Design review: a 94-residue minibinder against a chemoreceptor zinc-binding domain

The target is a chemoreceptor zinc-binding domain-containing protein from Sphingomonadaceae, possibly one domain of a longer chain. Domains of this family bind zinc and are found in bacterial signalling proteins.

Target sequence: MGLSHKQVAKGRDVSNVEMVEQINNAIGAHGSWKLKLRVAMSSGSSEIDPDRACRDDKCPFGRWIHGDAIDPVTKQGKPYQVVRRLHAEFHQTAANVLRHAISARRTEAEQLFTGEFAERSEKLVRALAKWKGELL

Starting design: MDKKLKIKVELPGGGTLEIELEVSDDGSEILRLSLDDDDSTVTYIAANDKKLMIEIIDEVMDYVEEPLEPHGDEDLVVNVRDKLKSMKDLVKEQ

Computed backbone of the complex, before any changes:
Amino acid sequence: MGLSHKQVAKGRDVSNVEMVEQINNAIGAHGSWKLKLRVAMSSGSSEIDPDRACRDDKCPFGRWIHGDAIDPVTKQGKPYQVVRRLHAEFHQTAANVLRHAISARRTEAEQLFTGEFAERSEKLVRALAKWKGELL
Amino acid sequence: MDKKLKIKVELPGGGTLEIELEVSDDGSEILRLSLDDDDSTVTYIAANDKKLMIEIIDEVMDYVEEPLEPHGDEDLVVNVRDKLKSMKDLVKEQ
């Protein structure tokens, strides 16, 4: 069975294990979004609807961060609030890159991808890593 | 003789990336990239467009070569990169 996670009588430790897993999955999904946008810029097309892509509550991490699995004390905390805001900004910028890419504005898409999108992407990854560190 | 090269990679957080190059006897080429994750399934197709095929292969290569979390599948990354290089070489043989 491999190494097991240490269990503590308080449900808080089990919740932290789940939160760390969700954060790790979000960091991985960030890489997948970058690939989707890069190929959209190269091909000039994508099956992704930009209006859906700009929503921060449709991806798996978005459904989790907006859902009831996270207790109210955690939702009042600064790490949660910072990540939630940065995640929303990531989706907004990603959708804007996508809109340029599929509208024959490749140069504008690439400028946004390497500029504002890259900055917001980096801030989100840092905030996710910081939050994960506070939970370990 | 028709040739097919197919690479399948598991995505972090679940789902799959699949890239397939098919070269027909008459020299026609189709490159297919599929990303299937919890959020969506997206397919990109390049047909007889060598520049676009090389760009897509390079983008996938950059994606798999980005740093993974500690204890990730680094050996898998090397294997996938070698297969992607072979796929790119086949496109260039045209």

The starting design lays two strands, the loop between them and one long helix against a mostly helical face of the target. On strand 3, binder Leu33 packs against target Val39, and binder Leu35 against target Leu35 and Lys36. In the loop, binder Asp37 forms a salt bridge with target Lys36, while Asp38 and Asp39 rest on target Pro60 and Cys59. On strand 4, Val42 meets target Ile48 and Tyr44 meets target Val39. The binder's helix adds Leu52 on target Ser42 and Ser43, Tyr63 on target Gly31, Ser32 and Leu35, and salt bridges from Glu55, Glu59, Glu66 and Glu69 to target Arg106, Arg38, Lys34 and Lys132.

Everything here, structures and outcomes alike, is computed; no effect has been checked at the bench. Each trial is compared with the baseline, the best design so far.

1. With Leu35Val and Asp39Pro, the association of this binder with the target is predicted to hold, and the baseline stays. Val35, on strand 3, still packs on target Lys36 but no longer on target Leu35. In the loop, Asp39 rests on target Cys59, whereas Pro39 only grazes target Arg52 and Lys58. The salt bridge from binder Glu55 to target Arg106 also drops out of the model. These losses do not show in the outcome, and the contacts do not explain why.

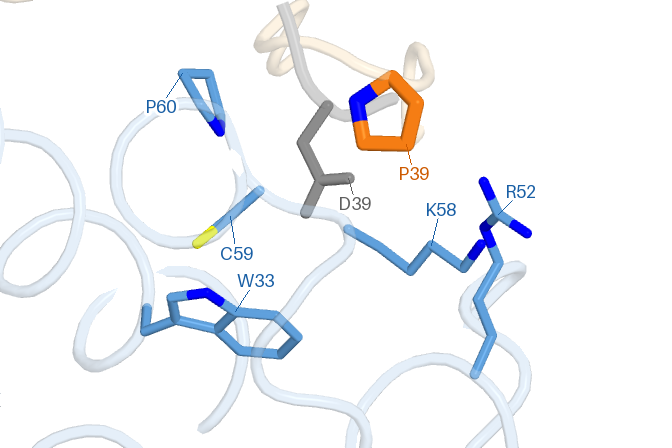
Asp39Pro in close-up, with the old side chain gray, the new one orange and target residues Trp33, Arg52, Lys58, Cys59 and Pro60 blue. In every panel, a dashed line is a polar contact in that particular model; the text follows the consensus of the predictions, so the two can differ.

2. If Pro12Tyr and Leu17Trp are engineered into this binder, the target is expected to find it a looser partner, so the baseline stays. In the baseline, Pro12, in a loop, lightly touches target Gly28, and Leu17, on strand 2, lightly touches target Leu35. The variant has no reliable model, so its new contacts are unknown. Both new side chains are much bulkier, and one or both may crowd the edge of the interface.

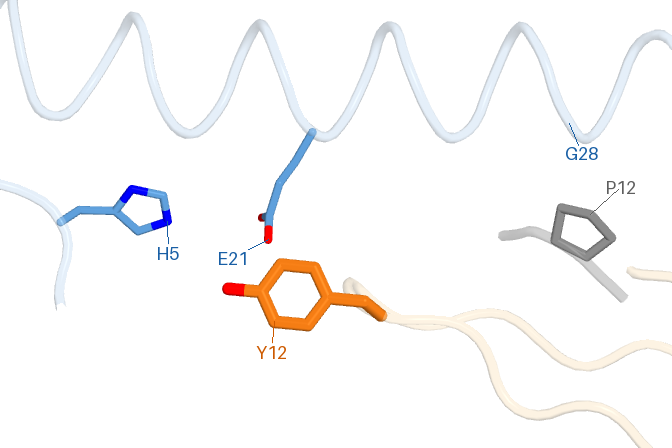
Pro12Tyr, with the variant laid onto the earlier design's pose, near target His5, Glu21 and Gly28.

3. Next to the baseline, the variant with Asp62Glu and Glu69His is predicted to bind the target equally well; it is not carried forward. Both positions lie on the helix. Asp62 has no steady contact with the target, while Glu62 packs on target Arg38. Glu69 forms a salt bridge with target Lys132, and His69 touches nothing steadily. The longer acid's contact with a basic residue may offset the lost salt bridge.

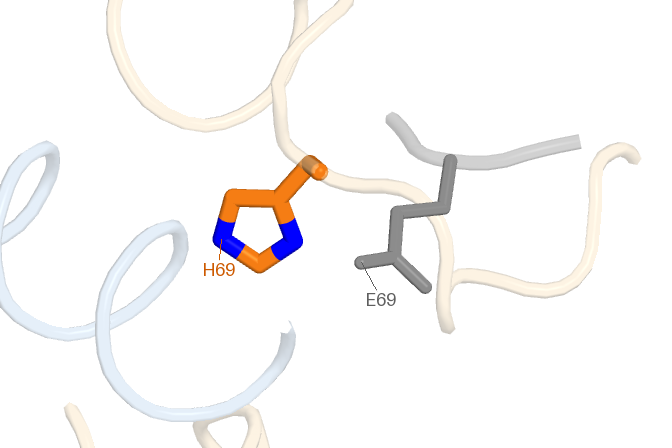
Glu69His, with the old binder laid onto the new pose; no target residue is close enough to be drawn.

4. With Leu33Ile and Glu55Asp, the association with the target is predicted to deteriorate, and the baseline stays. Leu33 packs on target Val39 from strand 3, and Glu55 forms its salt bridge with target Arg106 from the helix. Both mutations are conservative, keeping one side chain greasy and the other acidic. The variant's pose is not reliable, so the contacts explain neither the loss nor which mutation drives it.

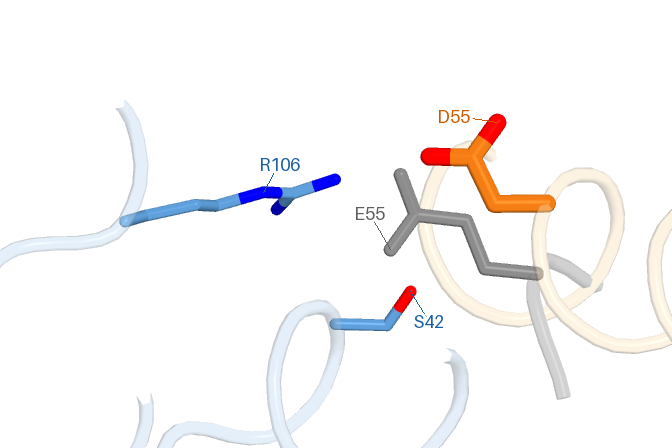
Glu55Asp in close-up, with target Ser42 and Arg106.

5. If Leu35Arg and Glu66Asp are engineered into this binder, the target is expected to find it a far looser partner. The baseline stays. Leu35 sits on strand 3 against target Leu35 and Lys36; Glu66, on the helix, pairs with target Lys34. No dependable pose exists for the variant. A likely contributor is Arg35, which would put a positive charge beside target Lys36 in place of a greasy contact, but the trial does not separate the two mutations.

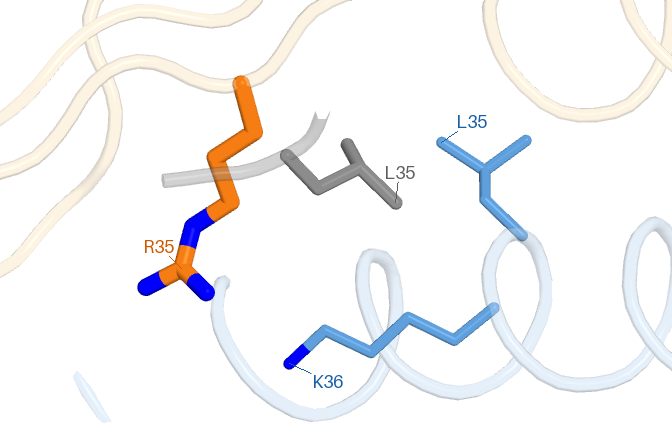
Leu35Arg in close-up, with target Leu35 and Lys36.

6. Next to the baseline, the Leu33Asn variant is predicted to bind the target far worse, and it is dropped. This mutation stands alone, so the large loss belongs to position 33. Leu33 packs on target Val39 in the baseline; the variant's own contacts cannot be modelled with confidence. The probable reason is polarity, since asparagine is a poor match for a greasy valine.

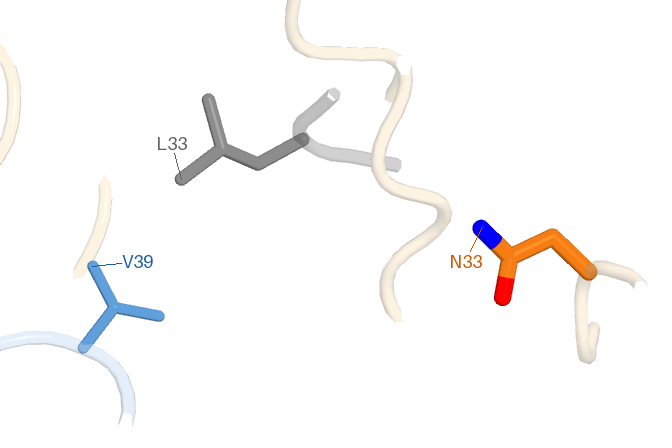
Leu33Asn, with the variant laid onto the earlier design's pose, near target Val39.

7. With Val42Ser, the association with the target is predicted to hold, and the baseline stays. Position 42 is on strand 4, and serine still packs on target Ile48 as valine does. Elsewhere, the salt bridge between binder Glu66 and target Lys34 is lost from the model. It seems that a small side chain is enough at position 42, even a polar one.

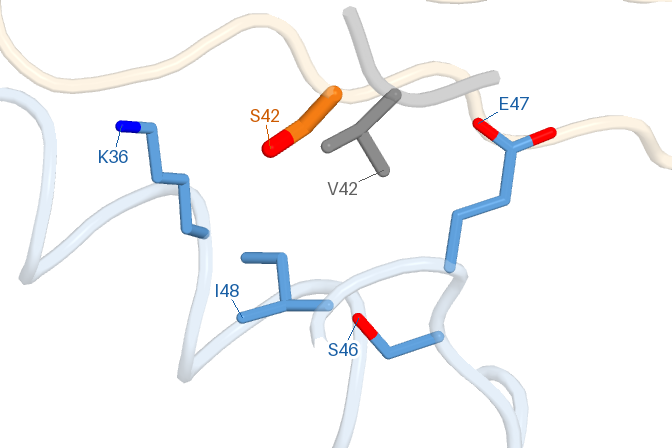
Val42Ser in close-up, with target Lys36, Ser46, Glu47 and Ile48.

8. If Leu35Pro is engineered into this binder, the target is expected to find it a looser partner, and the baseline stays. Leu35 packs on target Leu35 and Lys36, and the variant gives no trustworthy pose to compare. Proline fits poorly within a strand because its backbone nitrogen has no hydrogen to share, so the damage may lie in the binder's own fold as much as in the lost contact.

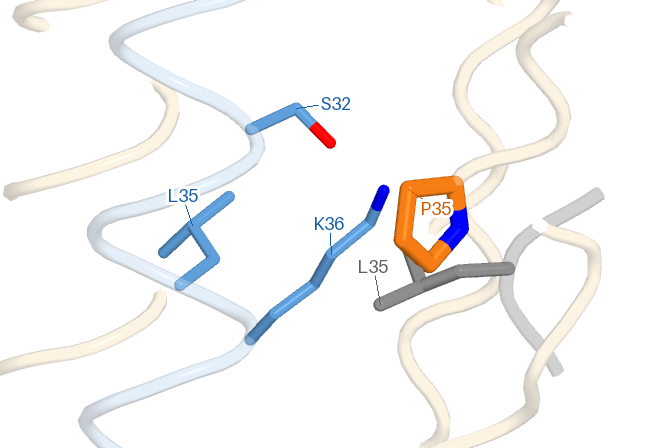
Leu35Pro in close-up, with target Ser32, Leu35 and Lys36.

9. Next to the baseline, the variant with Thr41Gln and Tyr63Phe is predicted to bind the target better, and it becomes the new baseline. Gln41, on strand 4, grazes target Glu47 just as Thr41 does. On the helix, Phe63 keeps Tyr63's packing on target Gly31, Ser32 and Leu35. Binder Tyr44 also gains packing on target Ala40. Tyr63's hydroxyl makes no modelled hydrogen bond to the target, so shedding it may make the ring easier to bury, though the pair is not separated.

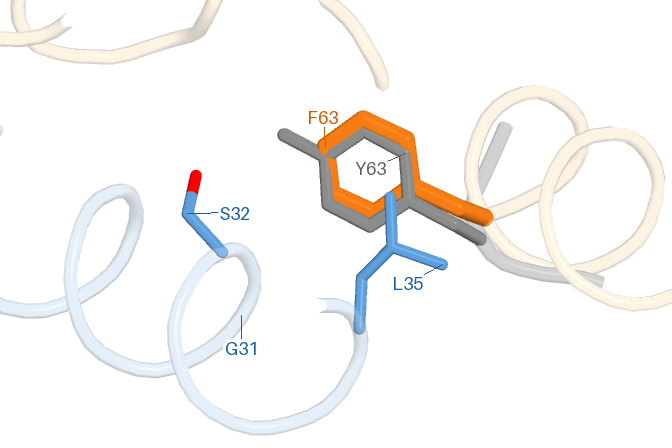
Tyr63Phe in close-up, with target Gly31, Ser32 and Leu35.

10. With Ile45Val and Leu52Asp, the association with the target is predicted to improve, and both mutations are carried forward. Position 45, on strand 4, has no steady target contact before or after. At the start of the helix, Leu52 packs on target Ser42 and Ser43; Asp52 keeps Ser42 and adds a salt bridge with target Arg106. The pose shifts too: binder Leu33 moves from target Val39 to target Leu35, Asp37 gains a hydrogen bond to target Ser32, and Val42 packs on target Lys36. In exchange, binder Leu35 loses target Leu35, and Asp39 loses a hydrogen bond to target Trp33. The new charge pairing is a plausible source of the gain.

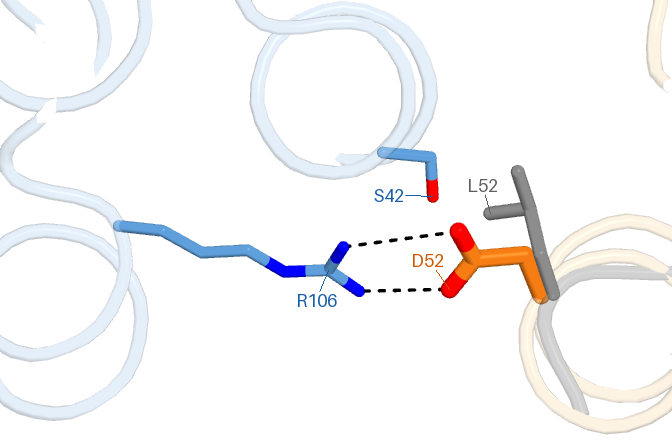
Leu52Asp, with the old binder laid onto the new pose, near target Ser42 and Arg106.

11. If Thr43Lys and Ile56Val are engineered into this binder, the target is expected to find it an unchanged partner, and the baseline stays. Thr43, on strand 4, hydrogen-bonds to target Glu47 through both backbone and side chain; Lys43 merely brushes target Val39. On the helix, Ile56 packs on target Arg38 and Val39, while Val56 has only light contact with target Leu35 and Arg38. The contacts look poorer, and they do not explain why the prediction holds level.

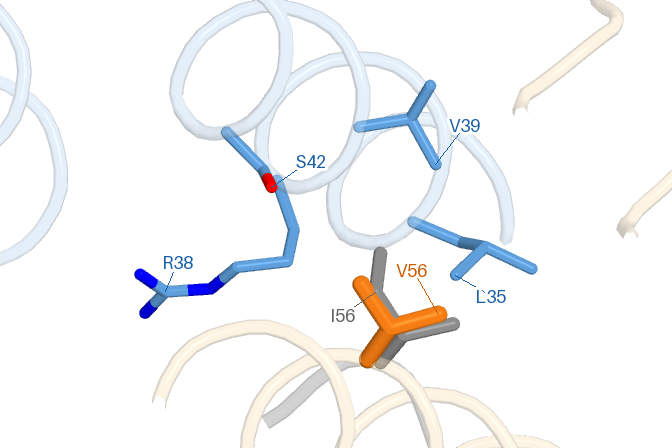
Ile56Val in close-up, with target Leu35, Arg38, Val39 and Ser42.

12. Next to the baseline, the variant with Tyr44Thr and Ile56Val is predicted to bind the target worse, and it is set aside. Tyr44, on strand 4, packs on target Val39, Ser42 and Ser43; Thr44 keeps only Val39. Val56 again touches lightly, here target Arg38 and Ser42. Binder Asp39 regains its hydrogen bond to target Trp33, but Val42 loses target Val39 and Thr43 loses a hydrogen bond to target Glu47. Since Ile56Val also appears in trial 11 without a predicted loss, suspicion falls on the smaller residue at 44, though no trial isolates it.

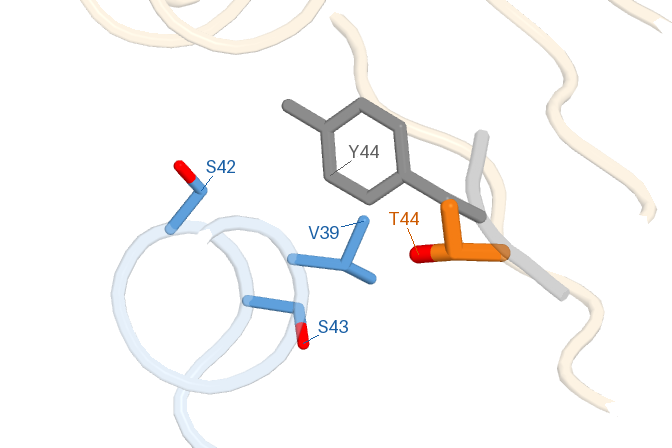
Tyr44Thr in close-up, with target Val39, Ser42 and Ser43.

13. With Gln41Asn and Glu66Phe, the association with the target is predicted to hold, and the baseline stays. Asn41 grazes target Glu47 as Gln41 does. Glu66 has only light contact with target Ile27, His30 and Gly31 in this baseline, and Phe66 has no steady contact. The backbone hydrogen bond from binder Thr43 to target Glu47 disappears. Perhaps little changes because neither side chain has much contact to lose.

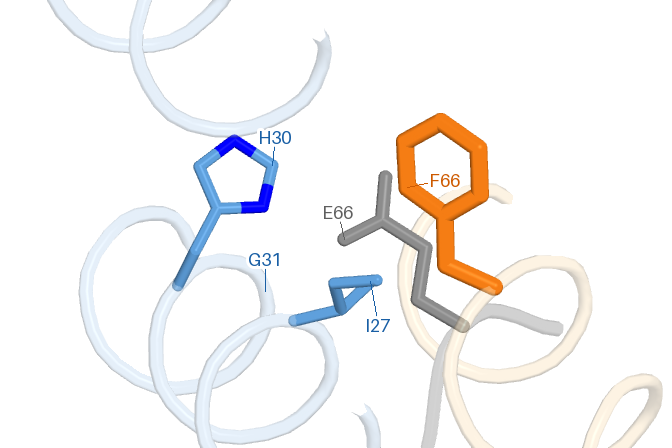
Glu66Phe in close-up, with target Ile27, His30 and Gly31.

14. If Glu55Leu is engineered into this binder, the target is expected to find it a tighter partner, and the variant becomes the baseline. Glu55, on the helix, forms salt bridges with target Arg38 and Arg106 but also sits close to target Glu110, a like charge. Leu55 gives up both salt bridges and packs on target Arg38. Binder Leu35 regains target Leu35, and Asp52 gains a hydrogen bond to target Ser42. Relief from the repulsion by Glu110 may outweigh the lost salt bridges; the mutation is alone, so the predicted gain is its own.

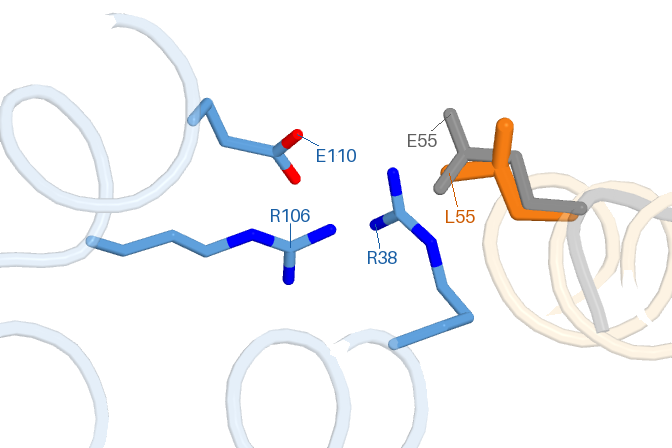
Glu55Leu in close-up, with target Arg38, Arg106 and Glu110.

15. Next to the baseline, the variant with Leu17Ile and Phe63Tyr is predicted to bind the target far worse, and it is not kept. Ile17, on strand 2, packs on target Leu35 as Leu17 does. On the helix, Phe63 packs on target Gly31 and Ser32, Tyr63 on Gly31 alone. Binder Thr43 and Val45 gain target Val39, while Asp38 loses target Pro60, Ser40 loses target Ile48 and Val42 loses target Lys36. The restored polar hydroxyl may be unwelcome at 63, but the two mutations are not separated.

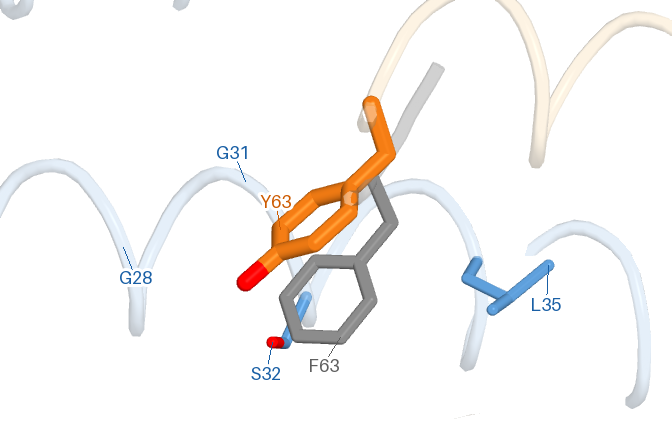
Phe63Tyr in close-up, with target Gly28, Gly31, Ser32 and Leu35.

16. With Gly13Ser and Pro67Ala, the association with the target is predicted to improve, and both mutations are carried forward. Ser13, in a loop, grazes target Asn25 as Gly13 does. On the helix, Pro67 packs on target Gly28, while Ala67 touches it only lightly. Farther along, binder Pro70 packs on target Asn24 and His71 hydrogen-bonds to target Asn25; Phe63 also gains target Leu35. Binder Leu35 loses target Leu35, Ser40 loses target Ile48, and Thr43 loses its backbone hydrogen bond to target Glu47. Alanine suits a helix better than proline, which may help the helix's far end settle.

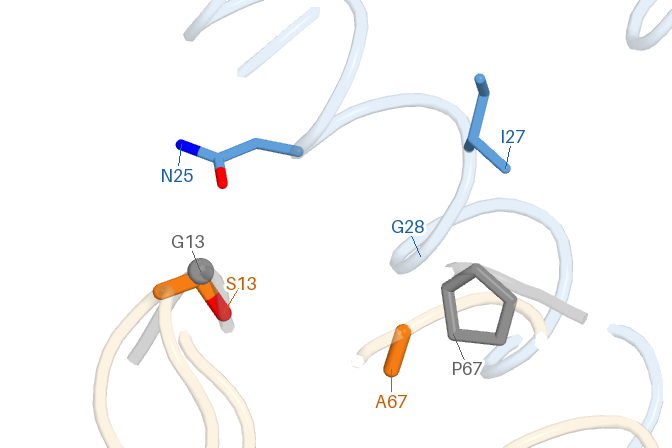
Pro67Ala and Gly13Ser in close-up, with target Asn25, Ile27 and Gly28.

The last variant is the overall best, predicted to bind far better than the starting design. It carries Gly13Ser, Thr41Gln, Ile45Val, Leu52Asp, Glu55Leu, Tyr63Phe and Pro67Ala.

Final design: MDKKLKIKVELPSGGTLEIELEVSDDGSEILRLSLDDDDSQVTYVAANDKKDMILIIDEVMDFVEEALEPHGDEDLVVNVRDKLKSMKDLVKEQ

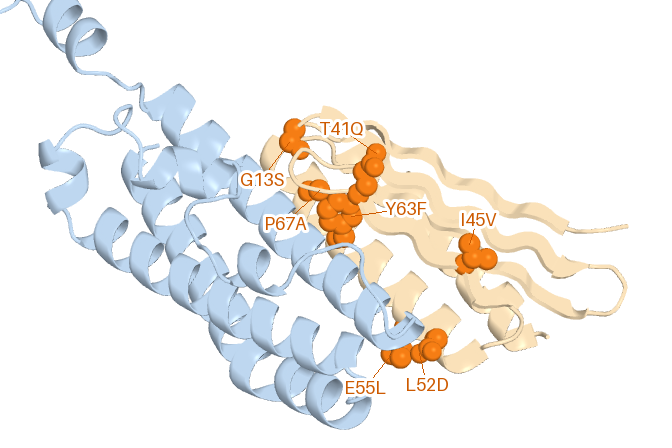
The whole final complex, with the target pale blue, the binder pale orange and the side chains that differ from the start shown as orange spheres.

What this target wants, as far as the predictions go, is a greasy core framed by well-placed acids. At binder position 33, they favor leucine and speak strongly against asparagine. Position 35 tolerates leucine or valine beside target Lys36; proline is disfavored, and so is arginine, though it was tried only with a second mutation. Position 63 favors phenylalanine over tyrosine in both directions, each time in company. Tyrosine looks worth keeping at 44, with similar doubt.

Charge needs placing with care. Aspartate at 52 pairs with target Arg106 and Leu55 avoids target Glu110; the case for Leu55 is the cleaner, since it was tested alone. Acids at 37, 59 and 66 face target Lys36, Arg38 and Lys34 in the final model, but 37 and 59 were never varied, and 66 tolerates phenylalanine alongside Asn41. Position 42 accepts valine or serine. The predictions favor avoiding polar or positively charged replacements in the strand 3 core, and bulky additions at 12 and 17 together.